The target is the DNA-binding domain of a Pseudomonas protein from the methylated-DNA–protein-cysteine S-methyltransferase family.

Target sequence: MPHSRFQHSDTPETRQAALFGVMAEIPPGKVVSYGQLAELAGLGRAARWVGRTLSRLPEGTTLPWHRVIGADGRISLPSDSLPGIEQRQRLRAEGIIFHNDQVDMRRHRWNPLQACE

The binder is a 75-residue miniprotein, starting as: QRRARAARADFAWLLEIFRKAMRSSGGRDERRFLRAMRAIARRQGAESDDPEMRRKWRELEREVDRLERAARRRQ

This is the structural model for those sequences.
């Protein structure tokens, strides 16, 4: 059955495209939460779906998944796991400040309404 | 070499996602997905240190620009 061509955001592929387009715009040294990313991509309240989608990215991807973290500034990947170590290292290399394994969200949260100016 | 392989896998995987999404889009939805493709191509090209992948991302960006211009002329 053909679907309406205006239901783009309702398919897995259109949701993924929207997500990855916004994620690709996050600057170095800035982060977003899973929920914030979902809202910016027009997906509504979809933080868990975002997390699952990011966990399925190809190994070694150059998409900036490392800039997506928990709303409280915590990284969900354990600090003793290889991907958790990698994420922290990449964020630190971009100048991200951690306090007690939490990112200072007041300093580092991306505000795309002001990012271009 | 490992980074170059990953970048090619990223390109192919993302392109497949966008191609599927574009088959069901039109009008306003088409422009949204073209903008997303452009953002990815621009960022990945700027962050890639593999010259071949930089060329592929730039080619994708140019193709998206062509599609966007064509869509604009139809209004």
């Amino acid at each position: 059955m053909p679907h309406s061509r205006f239901q783009h955001s309702d398919t897995p592929e259109t949701r993924q495209a929207a997500l990855f387009g916004v994620m690709a715009e996050i600057p170095p040294g800035k982060v977003v939460s899973y929920g914030q990313l979902a809202e910016l991509a027009g997906l509504g309240r979809a933080a868990r779906w975002v997390g699952r989608t990011l966990s399925r990215l190809p190994e070694g991807t150059t998409l900036p998944w490392h800039r997506v973290i928990g709303a409280d500034g915590r990284i969900s990947l354990p600090s003793d796991s290889l991907p958790g170590i990698e994420q922290r290292q990449r964020l630190r290399a971009e100048g991200i400040i951690f306090h007690n394994d939490q990112v200072d969200m007041r300093r580092h949260r991306w505000n795309p309404l002001q990012a271009c100016e | 070499q490992r980074r170059a392989r990953a970048a090619r896998a990223d390109f192919a995987w993302l392109l497949e996602i966008f191609r599927k999404a574009m088959r069901s889009s039109g009008g306003r939805d088409e422009r949204r997905f073209l903008r997303a493709m452009r953002a990815i191509a621009r960022r990945q090209g700027a962050e890639s240190d593999d010259p071949e992948m930089r060329r592929k991302w730039r080619e994708l960006e140019r193709e998206v620009d062509r599609l966007e211009r064509a869509a604009r002329r139809r209004q």

The site spans a helical face of the target, from E13 to E25, and the loop from L57 to P64. Every structure and binding effect here comes from computation, with nothing measured. Each mutant is made from, and compared with, the template, meaning the best design so far. Swaps always name binder residues.

## Position 33

F33, on the binder's second helix, rests against target A17. Does F33→Y improve on the template's affinity? No, predicted affinity is about equal. Tyrosine keeps the contact, and its hydroxyl seems to add nothing.

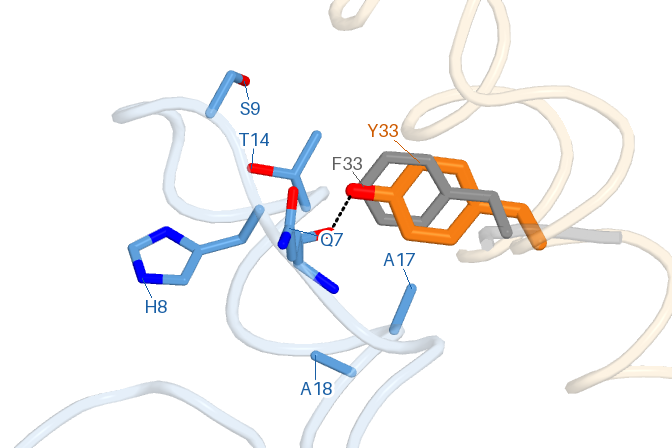
F33→Y near target T14, A17 and A18, with the old side chain gray, the new one orange and target residues blue. Throughout, dashed lines are the polar contacts of just the one model drawn; the text counts only contacts that most of the models share.

## Position 24

S24, on the first helix, grazes target H8 and T14. Would one expect S24→P to bind less well? Yes, weaker binding is anticipated. No reliable bound structure emerges, perhaps because proline disrupts helical hydrogen bonding.

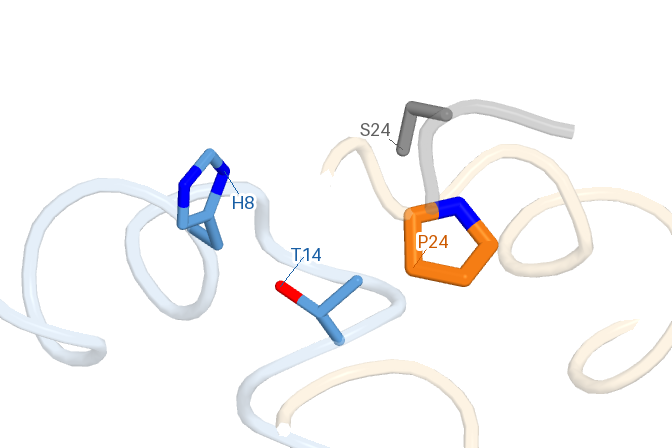
S24→P beside target H8 and T14.

## Position 21

A21, on the first helix, sits against target T14. How does A21→S change affinity? It probably lowers it. The binder's placement becomes uncertain; a hydroxyl may be hard to accommodate in this close contact.

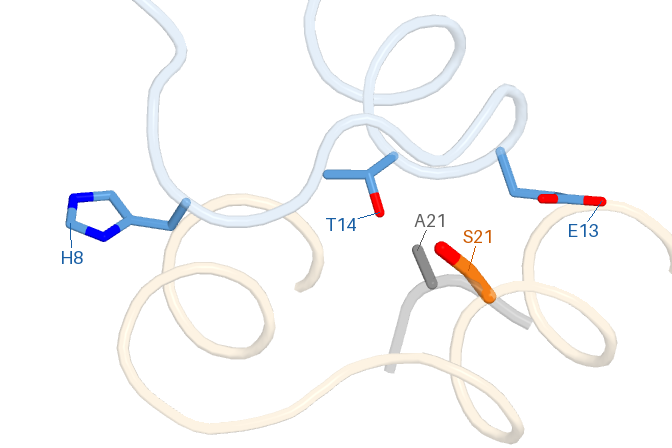
A21→S near target H8, E13 and T14.

## Positions 14, 18 and 29

On the first helix, L14 touches target F20 and L63, while F18 has no consistent partner. D29, on the second, meets target F6. Do L14→A, F18→H and D29→T together improve affinity? No, predicted affinity is poorer, with no dependable pose. Lost hydrophobic bulk is a plausible cause, but no swap is isolated.

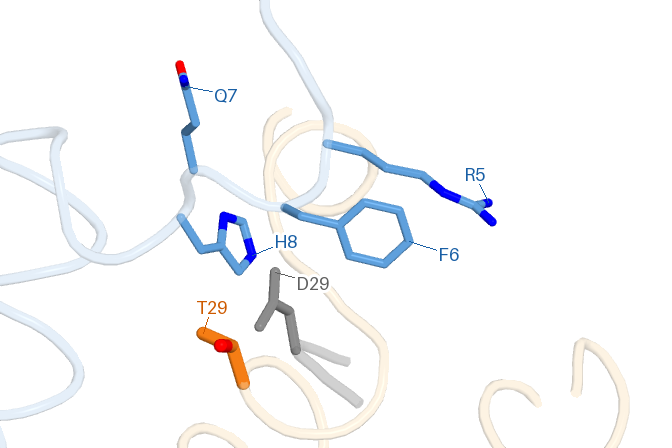
D29→T, overlaid on the earlier design's pose, near target F6 and H8.

## Positions 10, 24 and 40

D10, on the first helix, hydrogen-bonds to target T61 and T62, and S24 skims target H8 and T14. I40, on the second, covers target F20, G21 and A24. Should D10→E with S24→E and I40→D bind less well? Yes, weaker binding is anticipated, and the pose is unresolved. A charge against the hydrophobic patch could be costly, though the swaps' effects cannot be separated.

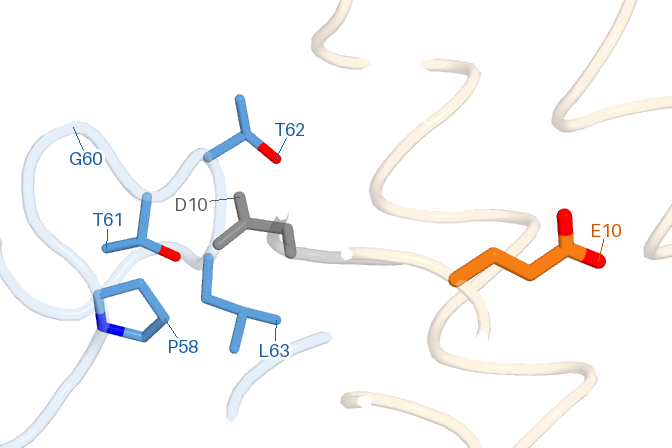
D10→E, overlaid on the earlier design's pose, near target T61 and T62.

## Position 43

R43, on the second helix, hydrogen-bonds to the backbone of target A24. How does R43→H change affinity? It probably raises it greatly, and this mutant becomes the template. Histidine bonds to the backbone of target T62 instead, while binder I17 loses contact with target F20. The compact ring may anchor the loop better than a long, flexible arginine.

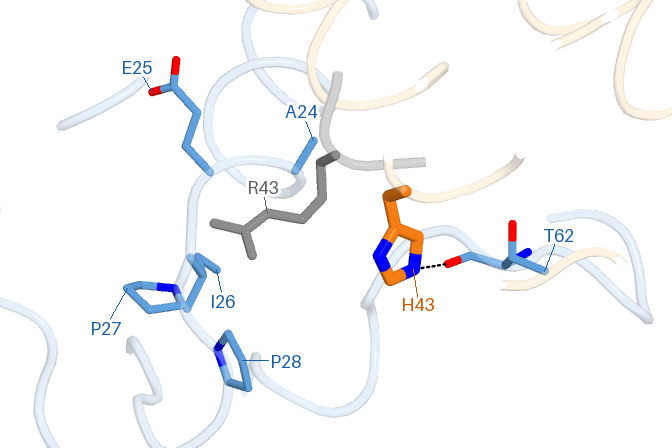
R43→H near target A24 and T62.

## Position 10

In this template, D10 touches target T61 without a hydrogen bond. Does D10→E alone give better affinity? Yes, far better in the prediction, and the swap is kept. Glutamate both touches and hydrogen-bonds to T61, so its extra methylene probably supplies the necessary reach. The earlier triple mutant's loss thus more likely arose from its other swaps, although the template differed.

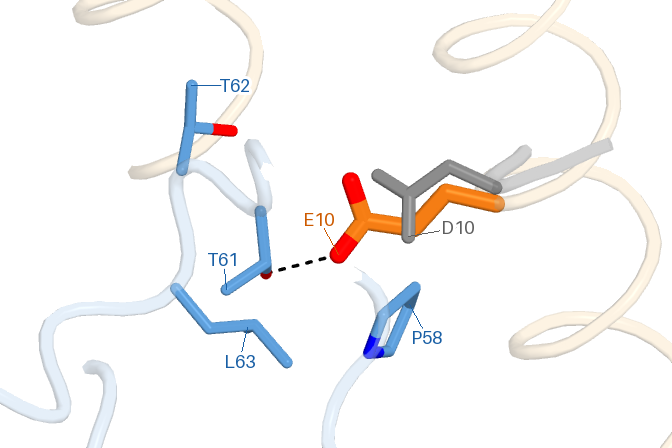
D10→E beside target P58, T61, T62 and L63.

## Positions 27, 31 and 33

On the second helix, G27 and R31 make no lasting target contact, while F33 now meets target T14 and A17. Would one expect G27→P with R31→L and F33→Y to bind less well? No, comparable binding is anticipated, and the template stands. Tyrosine keeps both contacts, and the other two positions stay disengaged.

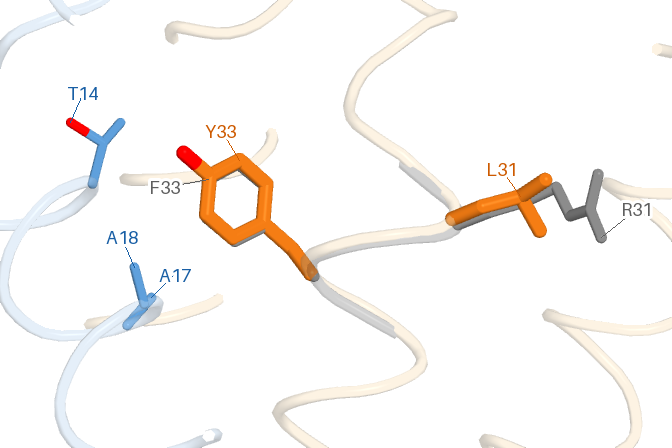
F33→Y and R31→L, with target T14, A17 and A18.

## Position 10 again

E10 hydrogen-bonds to target T61. How does E10→R change affinity? It probably lowers it sharply. Arginine lies along target P58, E59 and G60, bonding to the E59 backbone. Binder I17 and F18 also lose target A17, and binder A21 loses target E13. The long, positive side chain seems to give up the T61 anchor and unsettle the helix.

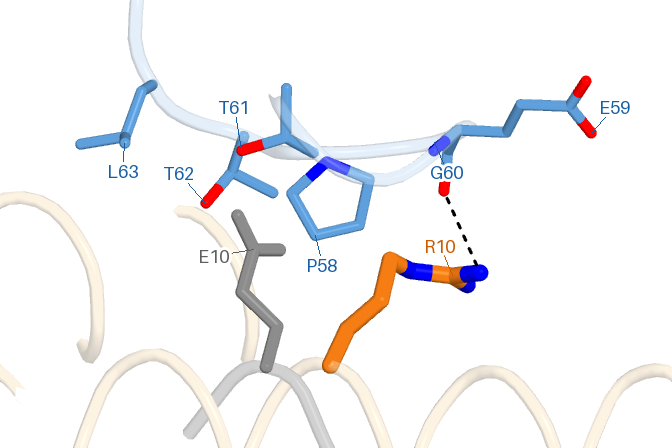
E10→R beside the target loop from P58 to L63.

## Position 22

M22, on the first helix, has no regular target partner. Does M22→L improve affinity? No, predicted affinity is about equal. Leucine also stays off the target, and binder A21 loses its contact with target E13 at no evident cost.

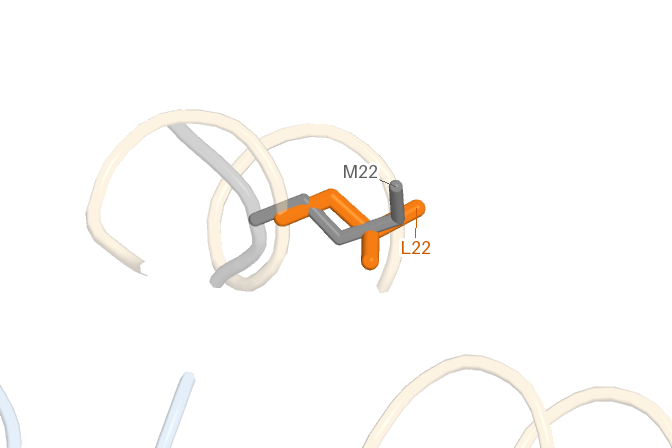
M22→L, with no target residue close enough to draw.

## Position 28

R28, on the second helix, makes no stable target contact. Should R28→E bind less well? No, similar binding is anticipated. Glutamate finds no partner either, which may explain why the charge reversal is tolerated.

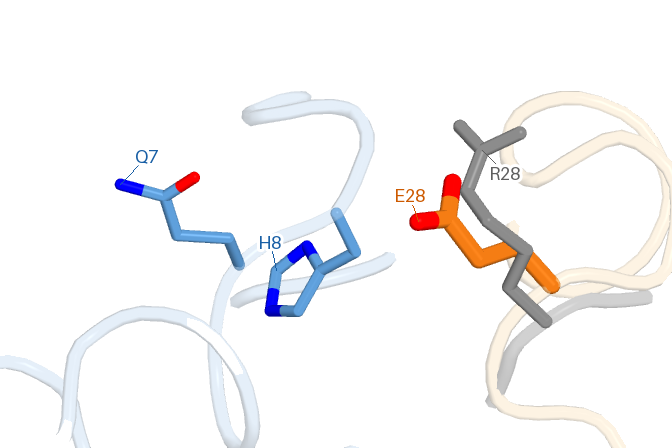
R28→E, with target Q7 and H8.

## Position 20

K20, on the first helix, lies against target E13. How does K20→T change affinity? It probably leaves it about unchanged. Threonine keeps the contact, suggesting that lysine's positive charge matters little here.

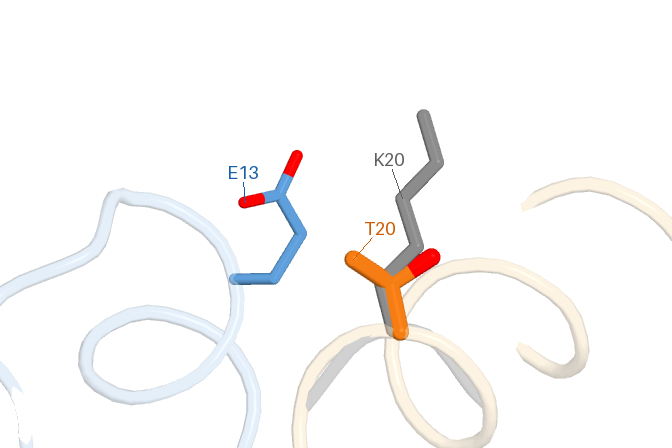
K20→T beside target E13.

## Position 14

L14 nestles against target F20 and L63. Does L14→H give better affinity? No, predicted affinity is far poorer. The binder has no convincing placement, presumably because a polar ring suits these hydrophobic neighbours badly.

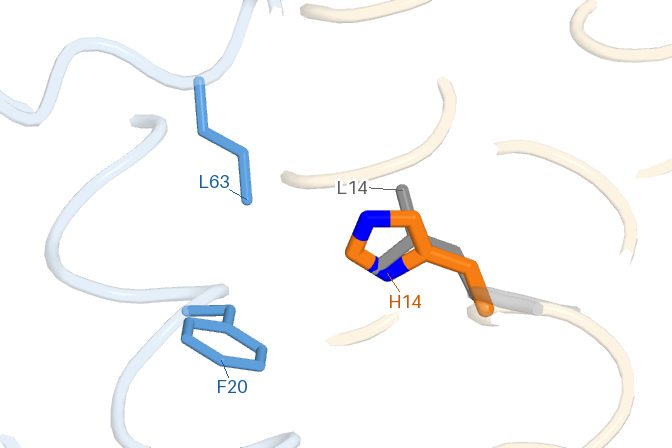
L14→H beside target F20 and L63.

## Position 14 again

The template still has L14 against target F20 and L63. Would one expect L14→I to bind less well? No, comparable binding is anticipated, and leucine stays. Isoleucine only brushes L63, but binder I17 regains target F20, which may compensate and keep the patch covered.

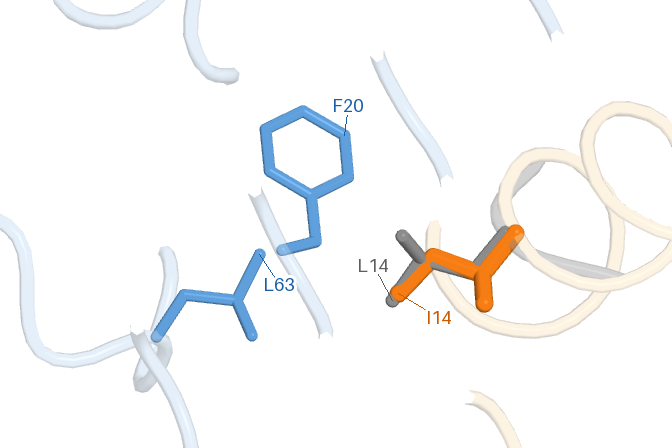
L14→I beside target F20 and L63.

## Another swap at position 10

E10 both contacts and hydrogen-bonds to target T61. How does E10→L change affinity? It probably lowers it. Leucine touches target P58, T61 and L63, but its side chain cannot hydrogen-bond. Elsewhere, binder D29 gains a bond to target S9, and binder Q44 loses target L63. Nonpolar contact apparently cannot replace the bond to T61.

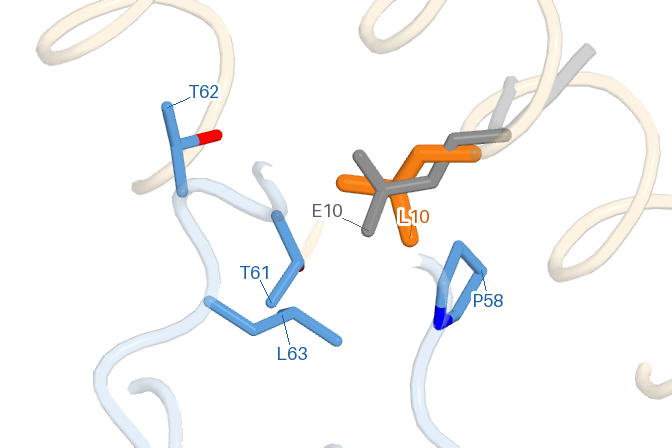
E10→L beside target P58, T61 and L63.

## Position 43 again

H43 bonds to the backbone of target T62 and now also leans on target P64. Does H43→D improve affinity? No, predicted affinity is much poorer. Aspartate only skims target A24, T62 and P64, and probably cannot reproduce the ring's bonding and fit. Binder Q44 gains a bond to the T62 backbone but loses target L63, while binder R32 picks up target F6.

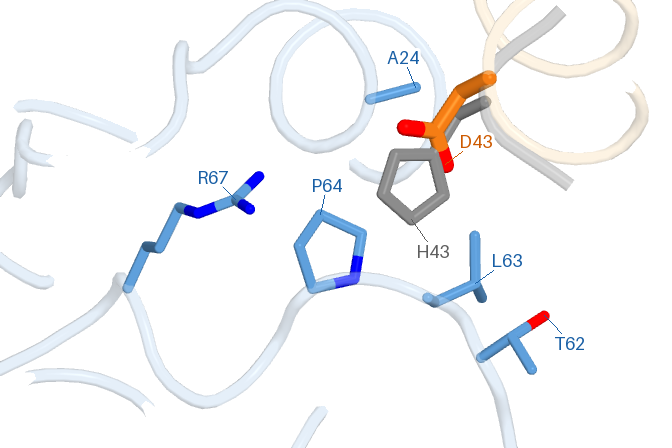
H43→D near target A24, T62 and P64.

## Positions 6, 40 and 47

A6, on the first helix, now has no persistent target contact. On the second, I40 touches target F20 and G21, and E47 touches target T62. Should A6→Q with I40→V and E47→Q bind less well? No, better binding is anticipated, and all three are kept. Q6 grazes target E59 and G60, V40 retains only F20, and Q47 stays on T62. Binder E10 gains a bond to the T62 backbone. The loop may be held more snugly, but no single swap can take the credit.

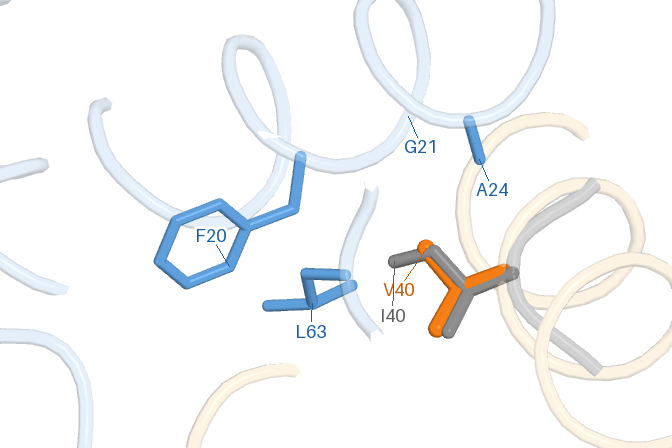
I40→V near target F20, G21, A24 and L63.

## What the target wants

The best design carries A6→Q, D10→E, I40→V, R43→H and E47→Q, and is predicted to bind far better than the start.

Final sequence: QRRARQARAEFAWLLEIFRKAMRSSGGRDERRFLRAMRAVARHQGAQSDDPEMRRKWRELEREVDRLERAARRRQ

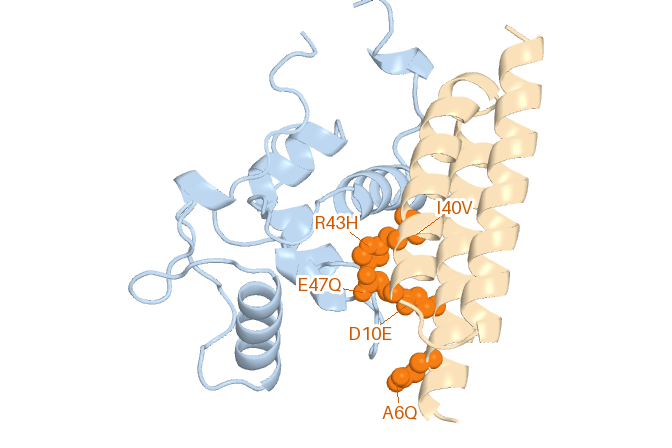
The final complex, with the target pale blue, the binder pale orange and side chains changed from the start as orange spheres.

The predictions favor a binder that hydrogen-bonds to the target loop around T61 and T62. Glutamate at binder position 10 does better than aspartate, leucine or arginine, and histidine at 43 far better than arginine or aspartate. Binder Q44 also bonds to this loop, though it is never varied.

Beside the loop, target F20 and L63 appear to want hydrophobic cover: leucine or isoleucine at binder position 14, supported by W13 and by valine or isoleucine at 40. Along the target helix, the predictions favor alanine over serine at binder position 21 and accept phenylalanine or tyrosine at 33.

Binder positions 20, 22, 27, 28 and 31 tolerate the swaps tried. The predictions argue against histidine at 14, proline at 24 and, less certainly, alanine at 14 or aspartate at 40, each seen only alongside other swaps.